# Reshaping an antibody Fv against a GIY-YIG domain-containing protein

The target is a bacterial GIY-YIG domain-containing protein.

Target sequence: MHFAYMVRCSDNSLYSGYTKGNGPEKRIEMHNRGIGSKYTRARLPVKLVYFEKFQSKSEAMKREYAFKKLNKKQKEKLVKEFGME

Starting Fv, numbered sequentially along each chain (H: marks heavy-chain residues, L: light-chain residues, and no prefix the target's): VH: DVQLQESGPSLVKPSQTLSLTCSVTGDSDGILQLSWIRKFPGNRLEYMGYVEIGGGLYYNPSLKSRISITRDTSKNQYYLDLNSVTTEDTATYYCANGFASYWGQGTLVTVSA VL: DIVLTQSPATLSVTPGNSVSLSCRASQSVLPLLHWYQQKSHESPRLLIKAGKKLESGIPSRFSGSGSGTDFTLSINSVETEDFGMYFCQQYMNQPFTFGGGTKLEIK

Structure prediction before any mutation:
């Protein structure tokens, strides 16, 4: 399974990413160990606040790319409406 | 506060296209992820599809060949077209935000000869 | 598609008593499950989001619990305004799906 996700960073910013697996949780764990990305390593801890599941890598990466085009206010609206936070 | 209002015809003939408008008002940031949901007689609910903030579309596979969701962001309006309707498409139609946390009032559409 | 099975289909209760409504998913939806109330001639009203988060303006006698496949909506001390239909909805997998509903009615 493939996931497009967002995490809440320690500085209250949102970071979006892609991962493959049974869920995004392993990827969040990697971020919190400081081995996920340079952005999140500087902003630990991070918390999963949004995700979408896809059967194909290309669809998940397309969605993740679309997240990166959203401004912060638009991303915050999605996170709020998703309700995980 | 965001408010959603469905509008369109209440009666549509079989084989025609059902066309509805969702108008958005209130303290929105303009563009929503906007969903269409319908409730059949007998209380069965079906999630029809949505348009993402960025314009990407999702359609329920059960409707994929017949459904079209579009929008006019300058009017803050979202549109549903459902082609080739039958009496099985008689339902109350709602627009809602992308995860259905808030809904419009709904509009009953009857498909009848 | 993820099937949501709500039970019981109808629940008769005397006002003042407490009830629990069940929603079971055919596969894990983690906490991504909403609970709605719908009264006659009204649109659905969100009660609980993401399995347990009480929506603003909803009385505290409503609560949600569960995760994975088994979810419960609880109403402490049912009031006459609480009678109506209750639906669960998952938003883990597309297509998003709804349960068949539980009718809460006066005993």
């Amino acid at each position: 399974m493939h996931f497009a996700y967002m995490v809440r960073c320690s500085d209250n910013s949102l970071y979006s990413g892609y991962t493959k697996g049974n869920g995004p949780e392993k990827r969040i764990e990697m971020h919190n160990r400081g081995i996920g990305s340079k952005y999140t390593r500087a902003r630990l801890p991070v918390k999963l606040v949004y995700f979408e599941k896809f059967q194909s890598k290309s669809e998940a990466m397309k969605r993740e790319y679309a997240f990166k085009k959203l401004n912060k206010k638009q991303k915050e609206k999605l996170v709020k409406e998703f309700g995980m936070e | 506060d965001v408010q959603l209002q469905e509008s369109g015809p209440s009666l549509v003939k079989p084989s025609q296209t059902l066309s509805l408008t969702c108008s958005v008002t209130g303290d929105s940031d303009g563009i929503l992820q906007l969903s269409w949901i319908r409730k059949f007689p007998g209380n069965r609910l079906e999630y029809m599809g949505y348009v993402e903030i960025g314009g990407g579309l999702y359609y329920n596979p059960s409707l994929k060949s017949r459904i079209s969701i579009t929008r006019d962001t300058s009017k803050n309006q979202y549109y549903l077209d459902l082609n080739s309707v039958t009496t099985e498409d008689t339902a109350t139609y709602y627009c809602a935000n992308g995860f259905a946390s808030y809904w419009g009032q709904g509009t009953l559409v009857t498909v009848s000869a | 598609d993820i099937v949501l099975t709500q039970s019981p289909a109808t629940l008769s209760v005397t006002p003042g008593n407490s009830v629990s409504l069940s929603c079971r998913a055919s596969q894990s939806v983690l906490p991504l499950l909403h609970w709605y109330q719908q009264k006659s001639h009204e649109s659905p009203r969100l009660l609980i989001k993401a399995g347990k988060k009480l929506e603003s303006g909803i009385p505290s006698r409503f609560s949600g619990s569960g995760s994975g496949t088994d979810f419960t909506l609880s109403i402490n001390s049912v009031e006459t305004e609480d009678f109506g239909m209750y639906f669960c909805q998952q938003y883990m997998n597309q297509p998003f799906t709804f349960g068949g509903g539980t009718k809460l009615e006066i005993k």

All structures and binding effects here are computed, and only experiments could confirm them.

## H:Gly98 to Asp, L:Lys53 to Tyr and L:Tyr91 to Phe

H:Gly98 grazes Glu81, while L:Lys53 and L:Tyr91 hydrogen-bond to the backbones of Glu85 and Phe82, respectively. L:Tyr91 also rests against Phe82. What consequence do these replacements have for binding?

Result: Predicted binding becomes much weaker, and the starting design remains the running best.

The mutant cannot be placed reliably on the target. Losing the tyrosine hydroxyl or bringing an acid near Glu81 could be responsible, but no replacement is tested alone.

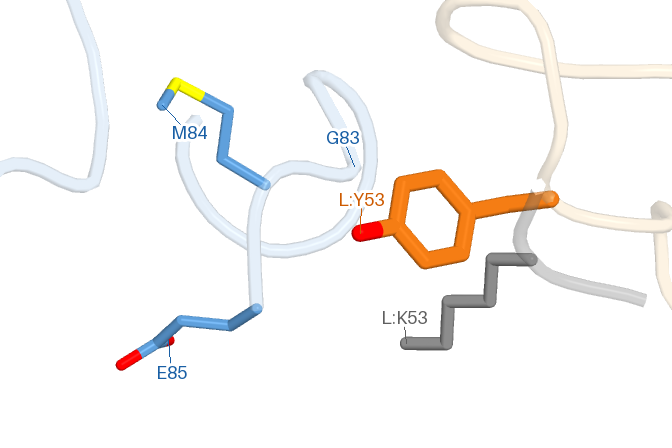
L:Lys53 to Tyr near Gly83, Met84 and Glu85, with the old side chain gray, the new one orange and target residues blue. Throughout, dashed lines are the polar contacts of just the one model drawn; only those that persist from model to model count as bonds in the text.

## H:Phe99 to Ala and L:Leu32 to Trp

H:Phe99 lies against Tyr50, Glu81 and Phe82, and L:Leu32 against Phe51, Phe82 and Met84. Does this mutant attach better?

Result: No, it is predicted to attach far less well.

Again, no dependable binding position emerges. Alanine may leave a hollow on this largely hydrophobic patch, while tryptophan may crowd it.

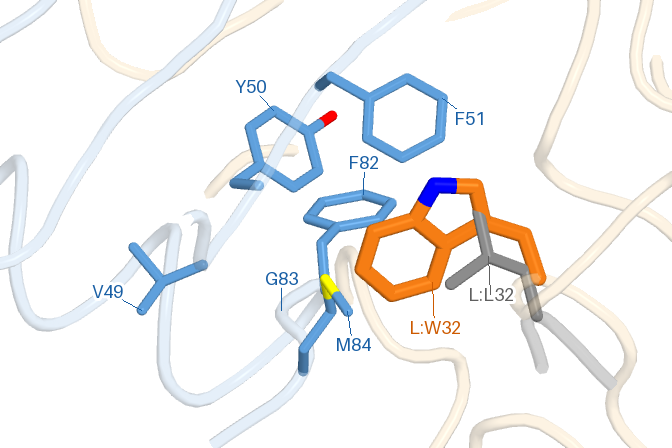
L:Leu32 to Trp beside Phe51, Phe82 and Met84.

## H:Asn97 to Glu and L:Leu32 to Phe

H:Asn97 touches Glu81, and L:Leu32 meets Phe51, Phe82 and Met84. Does this pair hurt or help?

Result: It hurts predicted binding badly.

H:Glu97 forms a salt bridge with Lys77 but sits close to the like-charged Glu81. L:Phe32 keeps all of leucine's partners. Repulsion or the ring's bulk may outweigh the new bridge.

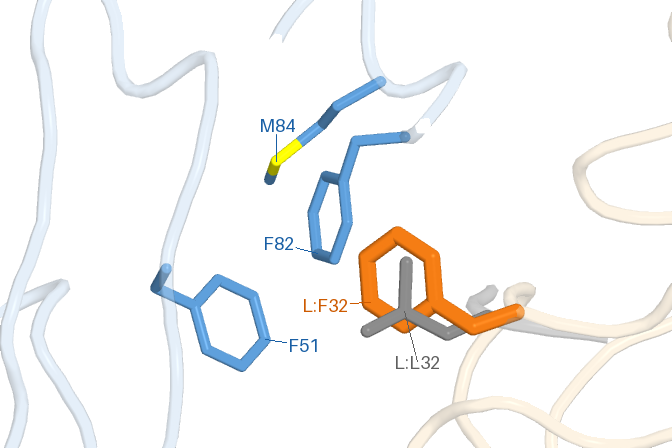
L:Leu32 to Phe among Phe51, Phe82 and Met84.

## L:Leu32 to Tyr

Now only the leucine facing Phe51, Phe82 and Met84 changes. Does that push affinity up or down?

Result: Sharply down, by prediction.

The model finds no convincing arrangement for the complex. Taken with the tryptophan and phenylalanine mutants, this suggests that the site accommodates a branched aliphatic side chain better than a ring.

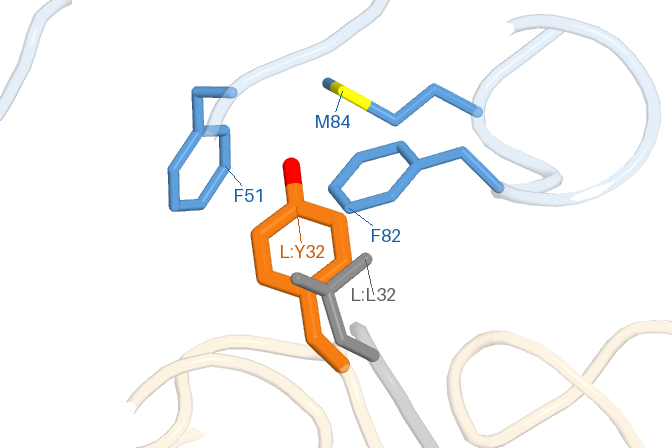
L:Leu32 to Tyr with Phe51, Phe82 and Met84.

## H:Gln33 to Arg

H:Gln33, in CDR-H1, hydrogen-bonds to Arg63 and leans on Leu78. What does arginine here do to binding?

Result: Predicted binding becomes stronger, and H:Arg33 enters the running best.

The arginine forms a salt bridge with the target's Glu52, which probably outweighs its closeness to the positive Arg63. It may also offset the repulsion between that glutamate and the binder's own H:Glu52. Nearby, H:Leu32 gains Gln74 and Leu78, while H:Ile53 loosens from Leu70 and Gln74, and H:Asn97 from Glu81.

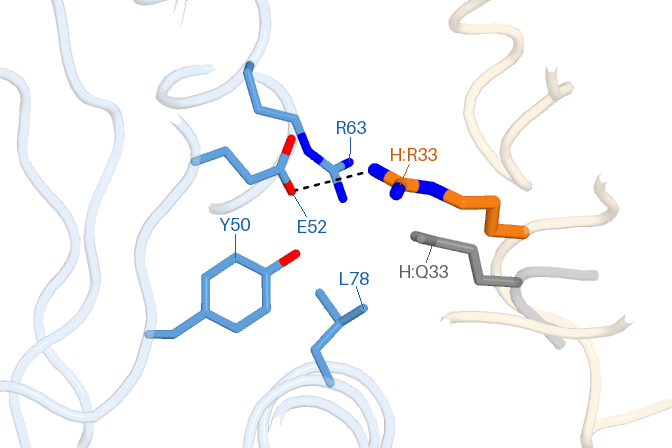
H:Gln33 to Arg amid Tyr50, Glu52, Arg63 and Leu78.

## H:Gly30 to Arg, H:Leu32 to Tyr and L:Lys49 to Gln

H:Gly30 brushes Lys77 and Glu81, and H:Leu32 sits against Gln74, Lys77 and Leu78. The framework residue L:Lys49 hydrogen-bonds to the Lys80 backbone and touches Gly83. Is attachment better after these replacements?

Result: No, modelled attachment is far poorer.

H:Tyr32 keeps the same neighbours, and L:Gln49 bonds to the backbones of Lys80 and Glu81. H:Arg30 brings positive charge beside Lys77, a plausible but unproven cause.

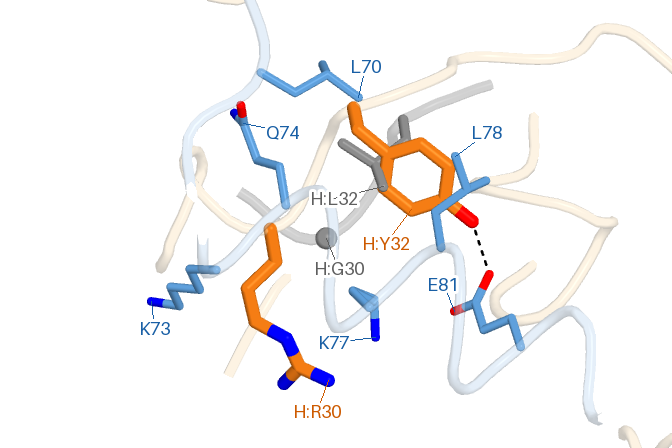
H:Leu32 to Tyr and H:Gly30 to Arg near Gln74, Lys77, Leu78 and Glu81.

## L:Leu32 to Tyr, with H:Arg33 present

In the running best, L:Leu32 contacts Phe51 and Phe82. Does tyrosine hurt or help in this setting?

Result: It hurts greatly, according to the prediction.

The ring reaches Phe51, Phe82 and also Met84, so the contacts alone do not explain the loss. Its shape may fit poorly: touching more residues need not mean packing better.

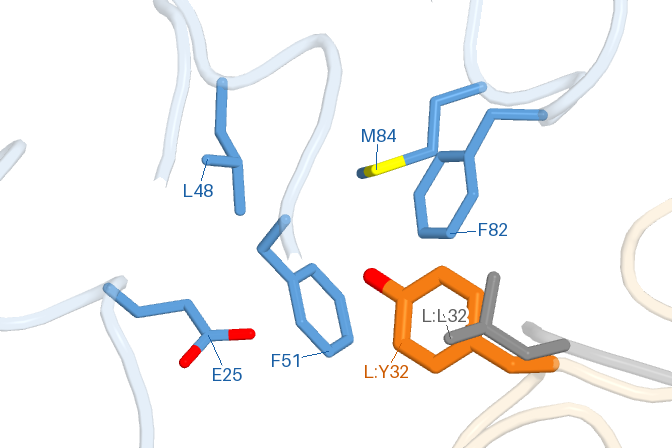
L:Leu32 to Tyr near Phe51, Phe82 and Met84.

## H:Gly30 to Ser, H:Arg33 to Gln and H:Ile53 to Leu

H:Gly30 skims Lys77 and Glu81, H:Arg33 pairs with Glu52, and H:Ile53 just reaches Leu70 and Gln74. Which way does affinity move?

Result: Computed affinity goes down.

H:Ser30 settles against Lys77, and H:Leu53 stays as loosely engaged as isoleucine. H:Gln33 recovers its hydrogen bond to Arg63 but gives up the salt bridge. That is the likeliest cost, since it reverses an earlier gain.

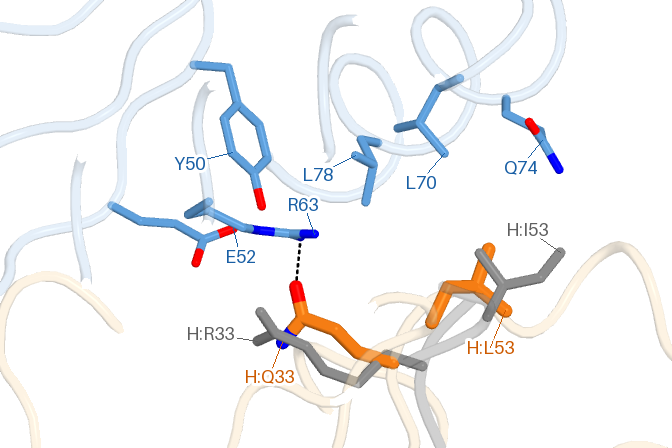
H:Arg33 to Gln and H:Ile53 to Leu with Glu52, Arg63, Leu70 and Gln74.

## H:Gly30 to Ser

This time the glycine at the edge of Lys77 and Glu81 is replaced alone. What follows for binding?

Result: Predicted binding is essentially unchanged, so the running best keeps glycine.

Serine contacts Lys77 without evident benefit. A small neutral side chain seems tolerated, which points to the other replacements in the previous mutant.

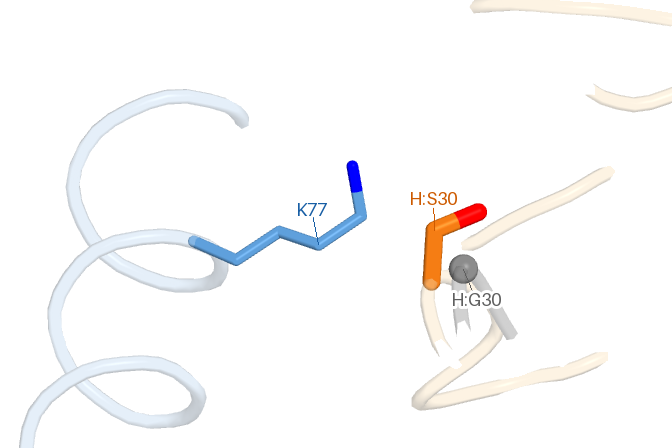
H:Gly30 to Ser next to Lys77.

## H:Ile53 to Gln, H:Phe99 to Val and L:Tyr91 to Met

H:Ile53 lightly touches Leu70 and Gln74. H:Phe99 covers Tyr50, Glu81 and Phe82, and L:Tyr91 both presses on Phe82 and bonds to its backbone. Does the mutant hold the target better?

Result: No, it is expected to hold less well.

H:Gln53 remains peripheral, H:Val99 retains only Glu81, and L:Met91 has no lasting contact. Removing both rings from Phe82 probably costs more than a salt bridge gained between H:Asp29 and Lys73 repays.

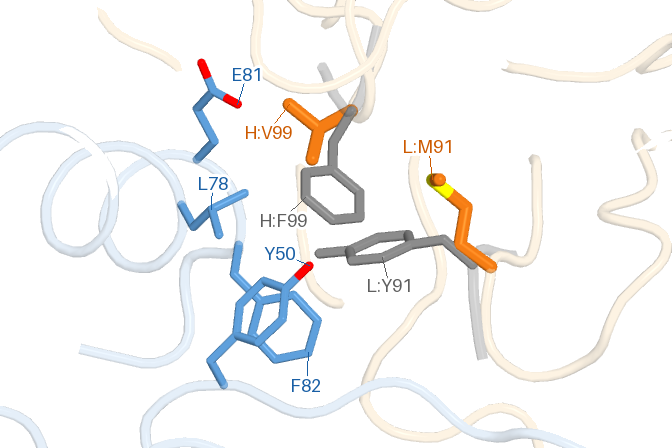
H:Phe99 to Val and L:Tyr91 to Met around Tyr50, Glu81 and Phe82.

## L:Tyr91 to Glu

Here only the CDR-L3 tyrosine that packs and hydrogen-bonds at Phe82 is replaced. Does that hurt or help?

Result: It hurts predicted binding.

Glutamate makes no stable contact, and L:Lys49 loses its bond to the Lys80 backbone. Salt bridges appear from H:Asp27 to Lys77 and from H:Asp29 to Lys73, yet do not compensate. Tyrosine's combination of ring and hydrogen-bond donor appears to matter, as the phenylalanine and methionine mutants also allow.

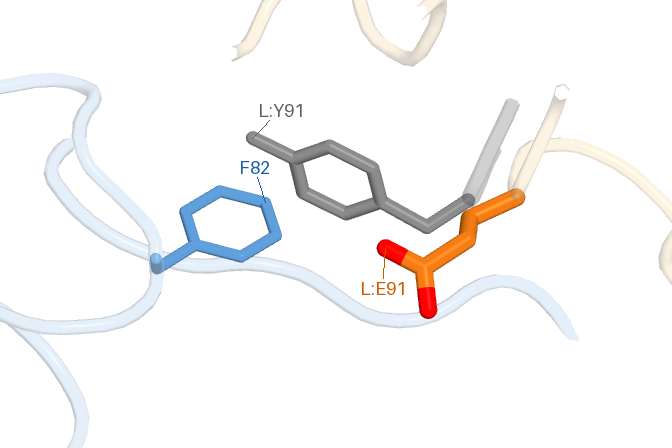
L:Tyr91 to Glu beside Phe82.

## H:Ile53 to Val and H:Gly56 to Tyr

In CDR-H2, H:Ile53 only grazes Leu70 and Gln74, and H:Gly56 has no consistent partner. Do these replacements raise or lower affinity?

Result: Predicted affinity rises, and both join H:Arg33 in the running best.

H:Val53 nestles against Gln74, while H:Tyr56 spreads over Lys62, Arg63 and Ala66. H:Phe99 gains Leu78, though L:Asn93 loses its bond to Lys53. A ring suits the long hydrocarbon stems of lysine and arginine, so the newly covered helix surface may explain the gain, but valine could contribute too.

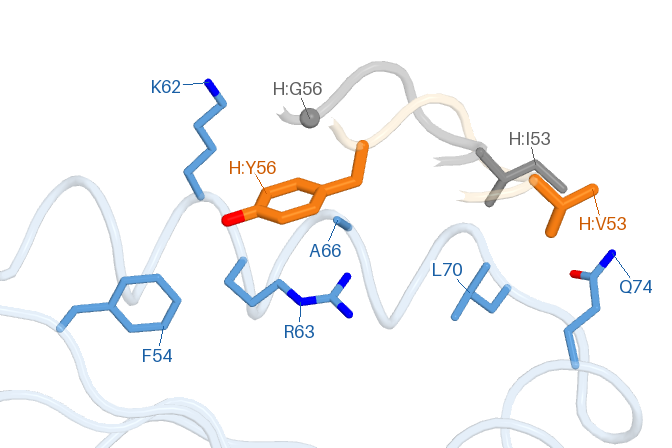
H:Gly56 to Tyr and H:Ile53 to Val near Lys62, Arg63, Ala66 and Gln74.

## H:Val53 to Leu and H:Tyr56 to Phe

H:Val53 meets Gln74, and H:Tyr56 meets Lys62, Arg63 and Ala66. How does binding respond to these conservative replacements?

Result: It becomes weaker in the model.

H:Leu53 still touches Gln74, and H:Phe56 keeps Arg63 and Ala66 but loses Lys62. The missing hydroxyl or the larger side chain at H:53 could be responsible.

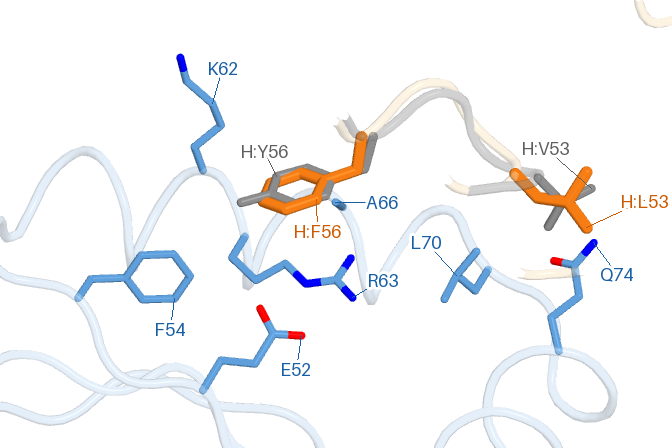
H:Tyr56 to Phe and H:Val53 to Leu with Lys62, Arg63, Ala66 and Gln74.

## H:Leu32 to Lys

H:Leu32 lies along a helix at Gln74, Lys77 and Leu78. Does lysine attach the binder more firmly?

Result: No, predicted attachment is much weaker.

H:Lys32 keeps Gln74 and Lys77 but loses Leu78. H:Phe99 also leaves Leu78, and H:Tyr56 leaves Lys62. A positive charge probably suits neither the greasy Leu78 nor the neighbouring Lys77.

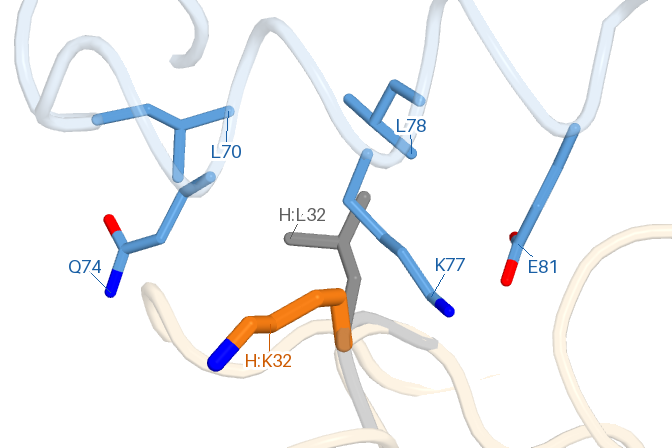
H:Leu32 to Lys beside Gln74, Lys77 and Leu78.

## L:Met92 to Tyr

L:Met92 rests on Phe51, in a target strand. Does tyrosine hurt or help?

Result: Neither, as far as the prediction shows, and methionine stays.

L:Tyr92 rests on Phe51 as well. This position apparently has room for a ring, unlike L:32, which faces the same target residue.

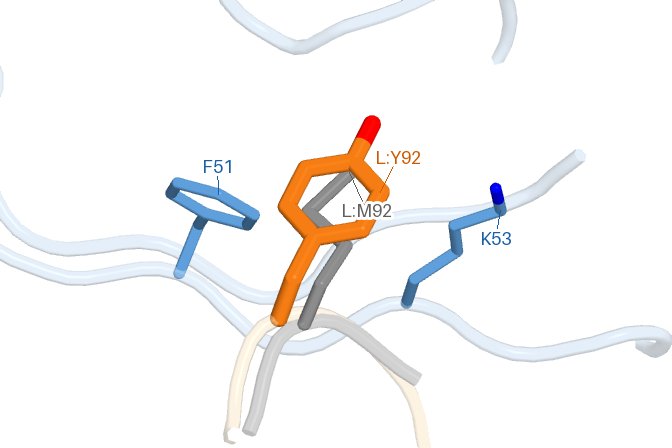
L:Met92 to Tyr near Phe51 and Lys53.

## H:Gly30 to Ser and L:Gln94 to Leu

H:Gly30 is marginally in touch with Lys77, as L:Gln94 is with Glu52 and Phe54. Does affinity go up or down?

Result: Neither direction, it seems from the model, and the running best stands.

H:Ser30 only brushes Lys77, and L:Leu94 finds no regular partner. Both positions probably contribute little through their side chains.

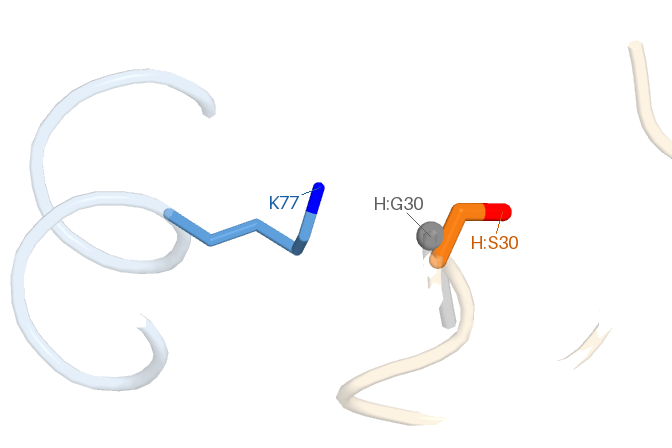
H:Gly30 to Ser by Lys77.

## H:Leu32 to Pro, H:Ala100 to Leu and H:Ser101 to Asp

H:Leu32 contacts Gln74, Lys77 and Leu78, whereas H:Ala100 and H:Ser101 in CDR-H3 have no persistent target contacts. What consequence do these replacements have?

Result: Predicted binding becomes stronger, and all three are carried forward.

H:Pro32 keeps leucine's partners, H:Leu100 stays clear of the target, and H:Asp101 lies near the like-charged Glu81. Elsewhere, H:Asn97 gains a hydrogen bond to Glu81, L:Lys49 gains one to its backbone, and H:Glu52 reaches Leu70, while H:Phe99 loses Leu78. Proline may stiffen CDR-H1, or CDR-H3 may settle differently, but the credit cannot be divided.

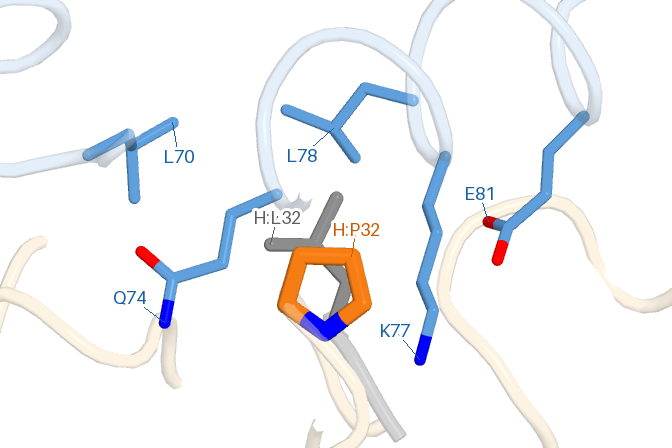
H:Leu32 to Pro against Gln74, Lys77 and Leu78.

## The overall best design

This last mutant is the best overall, with a confidently modelled interface and predicted binding far stronger than at the start. It carries H:Pro32, H:Arg33, H:Val53, H:Tyr56, H:Leu100 and H:Asp101, with the light chain unchanged.

Final sequence: VH: DVQLQESGPSLVKPSQTLSLTCSVTGDSDGIPRLSWIRKFPGNRLEYMGYVEVGGYLYYNPSLKSRISITRDTSKNQYYLDLNSVTTEDTATYYCANGFLDYWGQGTLVTVSA VL: DIVLTQSPATLSVTPGNSVSLSCRASQSVLPLLHWYQQKSHESPRLLIKAGKKLESGIPSRFSGSGSGTDFTLSINSVETEDFGMYFCQQYMNQPFTFGGGTKLEIK

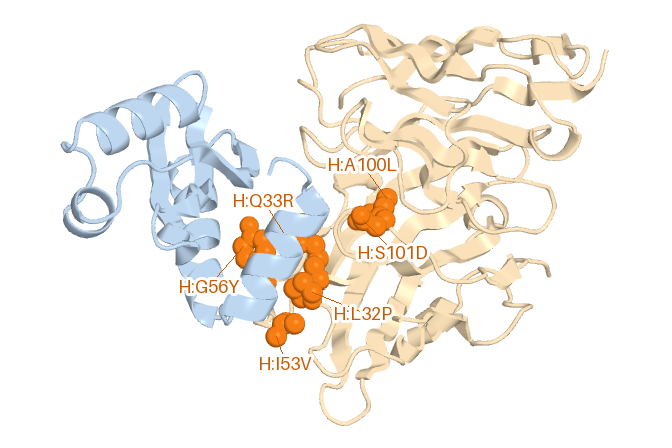
The final complex, with the target pale blue, the binder pale orange and side chains that differ from the start as orange spheres.

## What this target wants from a binder

The predictions favor keeping the hydrophobic patch of Tyr50, Phe51 and Phe82 covered by an aromatic ring at H:99, tyrosine at L:91 and leucine at L:32. Methionine or tyrosine serves at L:92. The target's C-terminal backbone offers hydrogen bonds to L:Tyr91, L:Lys49 and L:Lys53.

On the helices, they favor a compact nonpolar residue at H:32 against Leu78, and the pairing of H:Val53 at Gln74 with H:Tyr56 over Arg63 and Ala66. Arginine at H:33 is favored for bridging to the target's Glu52. In the best design, H:Glu52 also pairs with Arg63, H:Asp27 with Lys77 and H:Asp29 with Lys73, while a neutral H:Asn97 bonds to Glu81.

They disfavor aromatic rings at L:32, loss of the rings around Phe82, and positive side chains beside Lys77, where glycine or serine suffices at H:30. Like charges need judging in context, since the best design tolerates H:Arg33 near Arg63 and H:Asp101 near Glu81.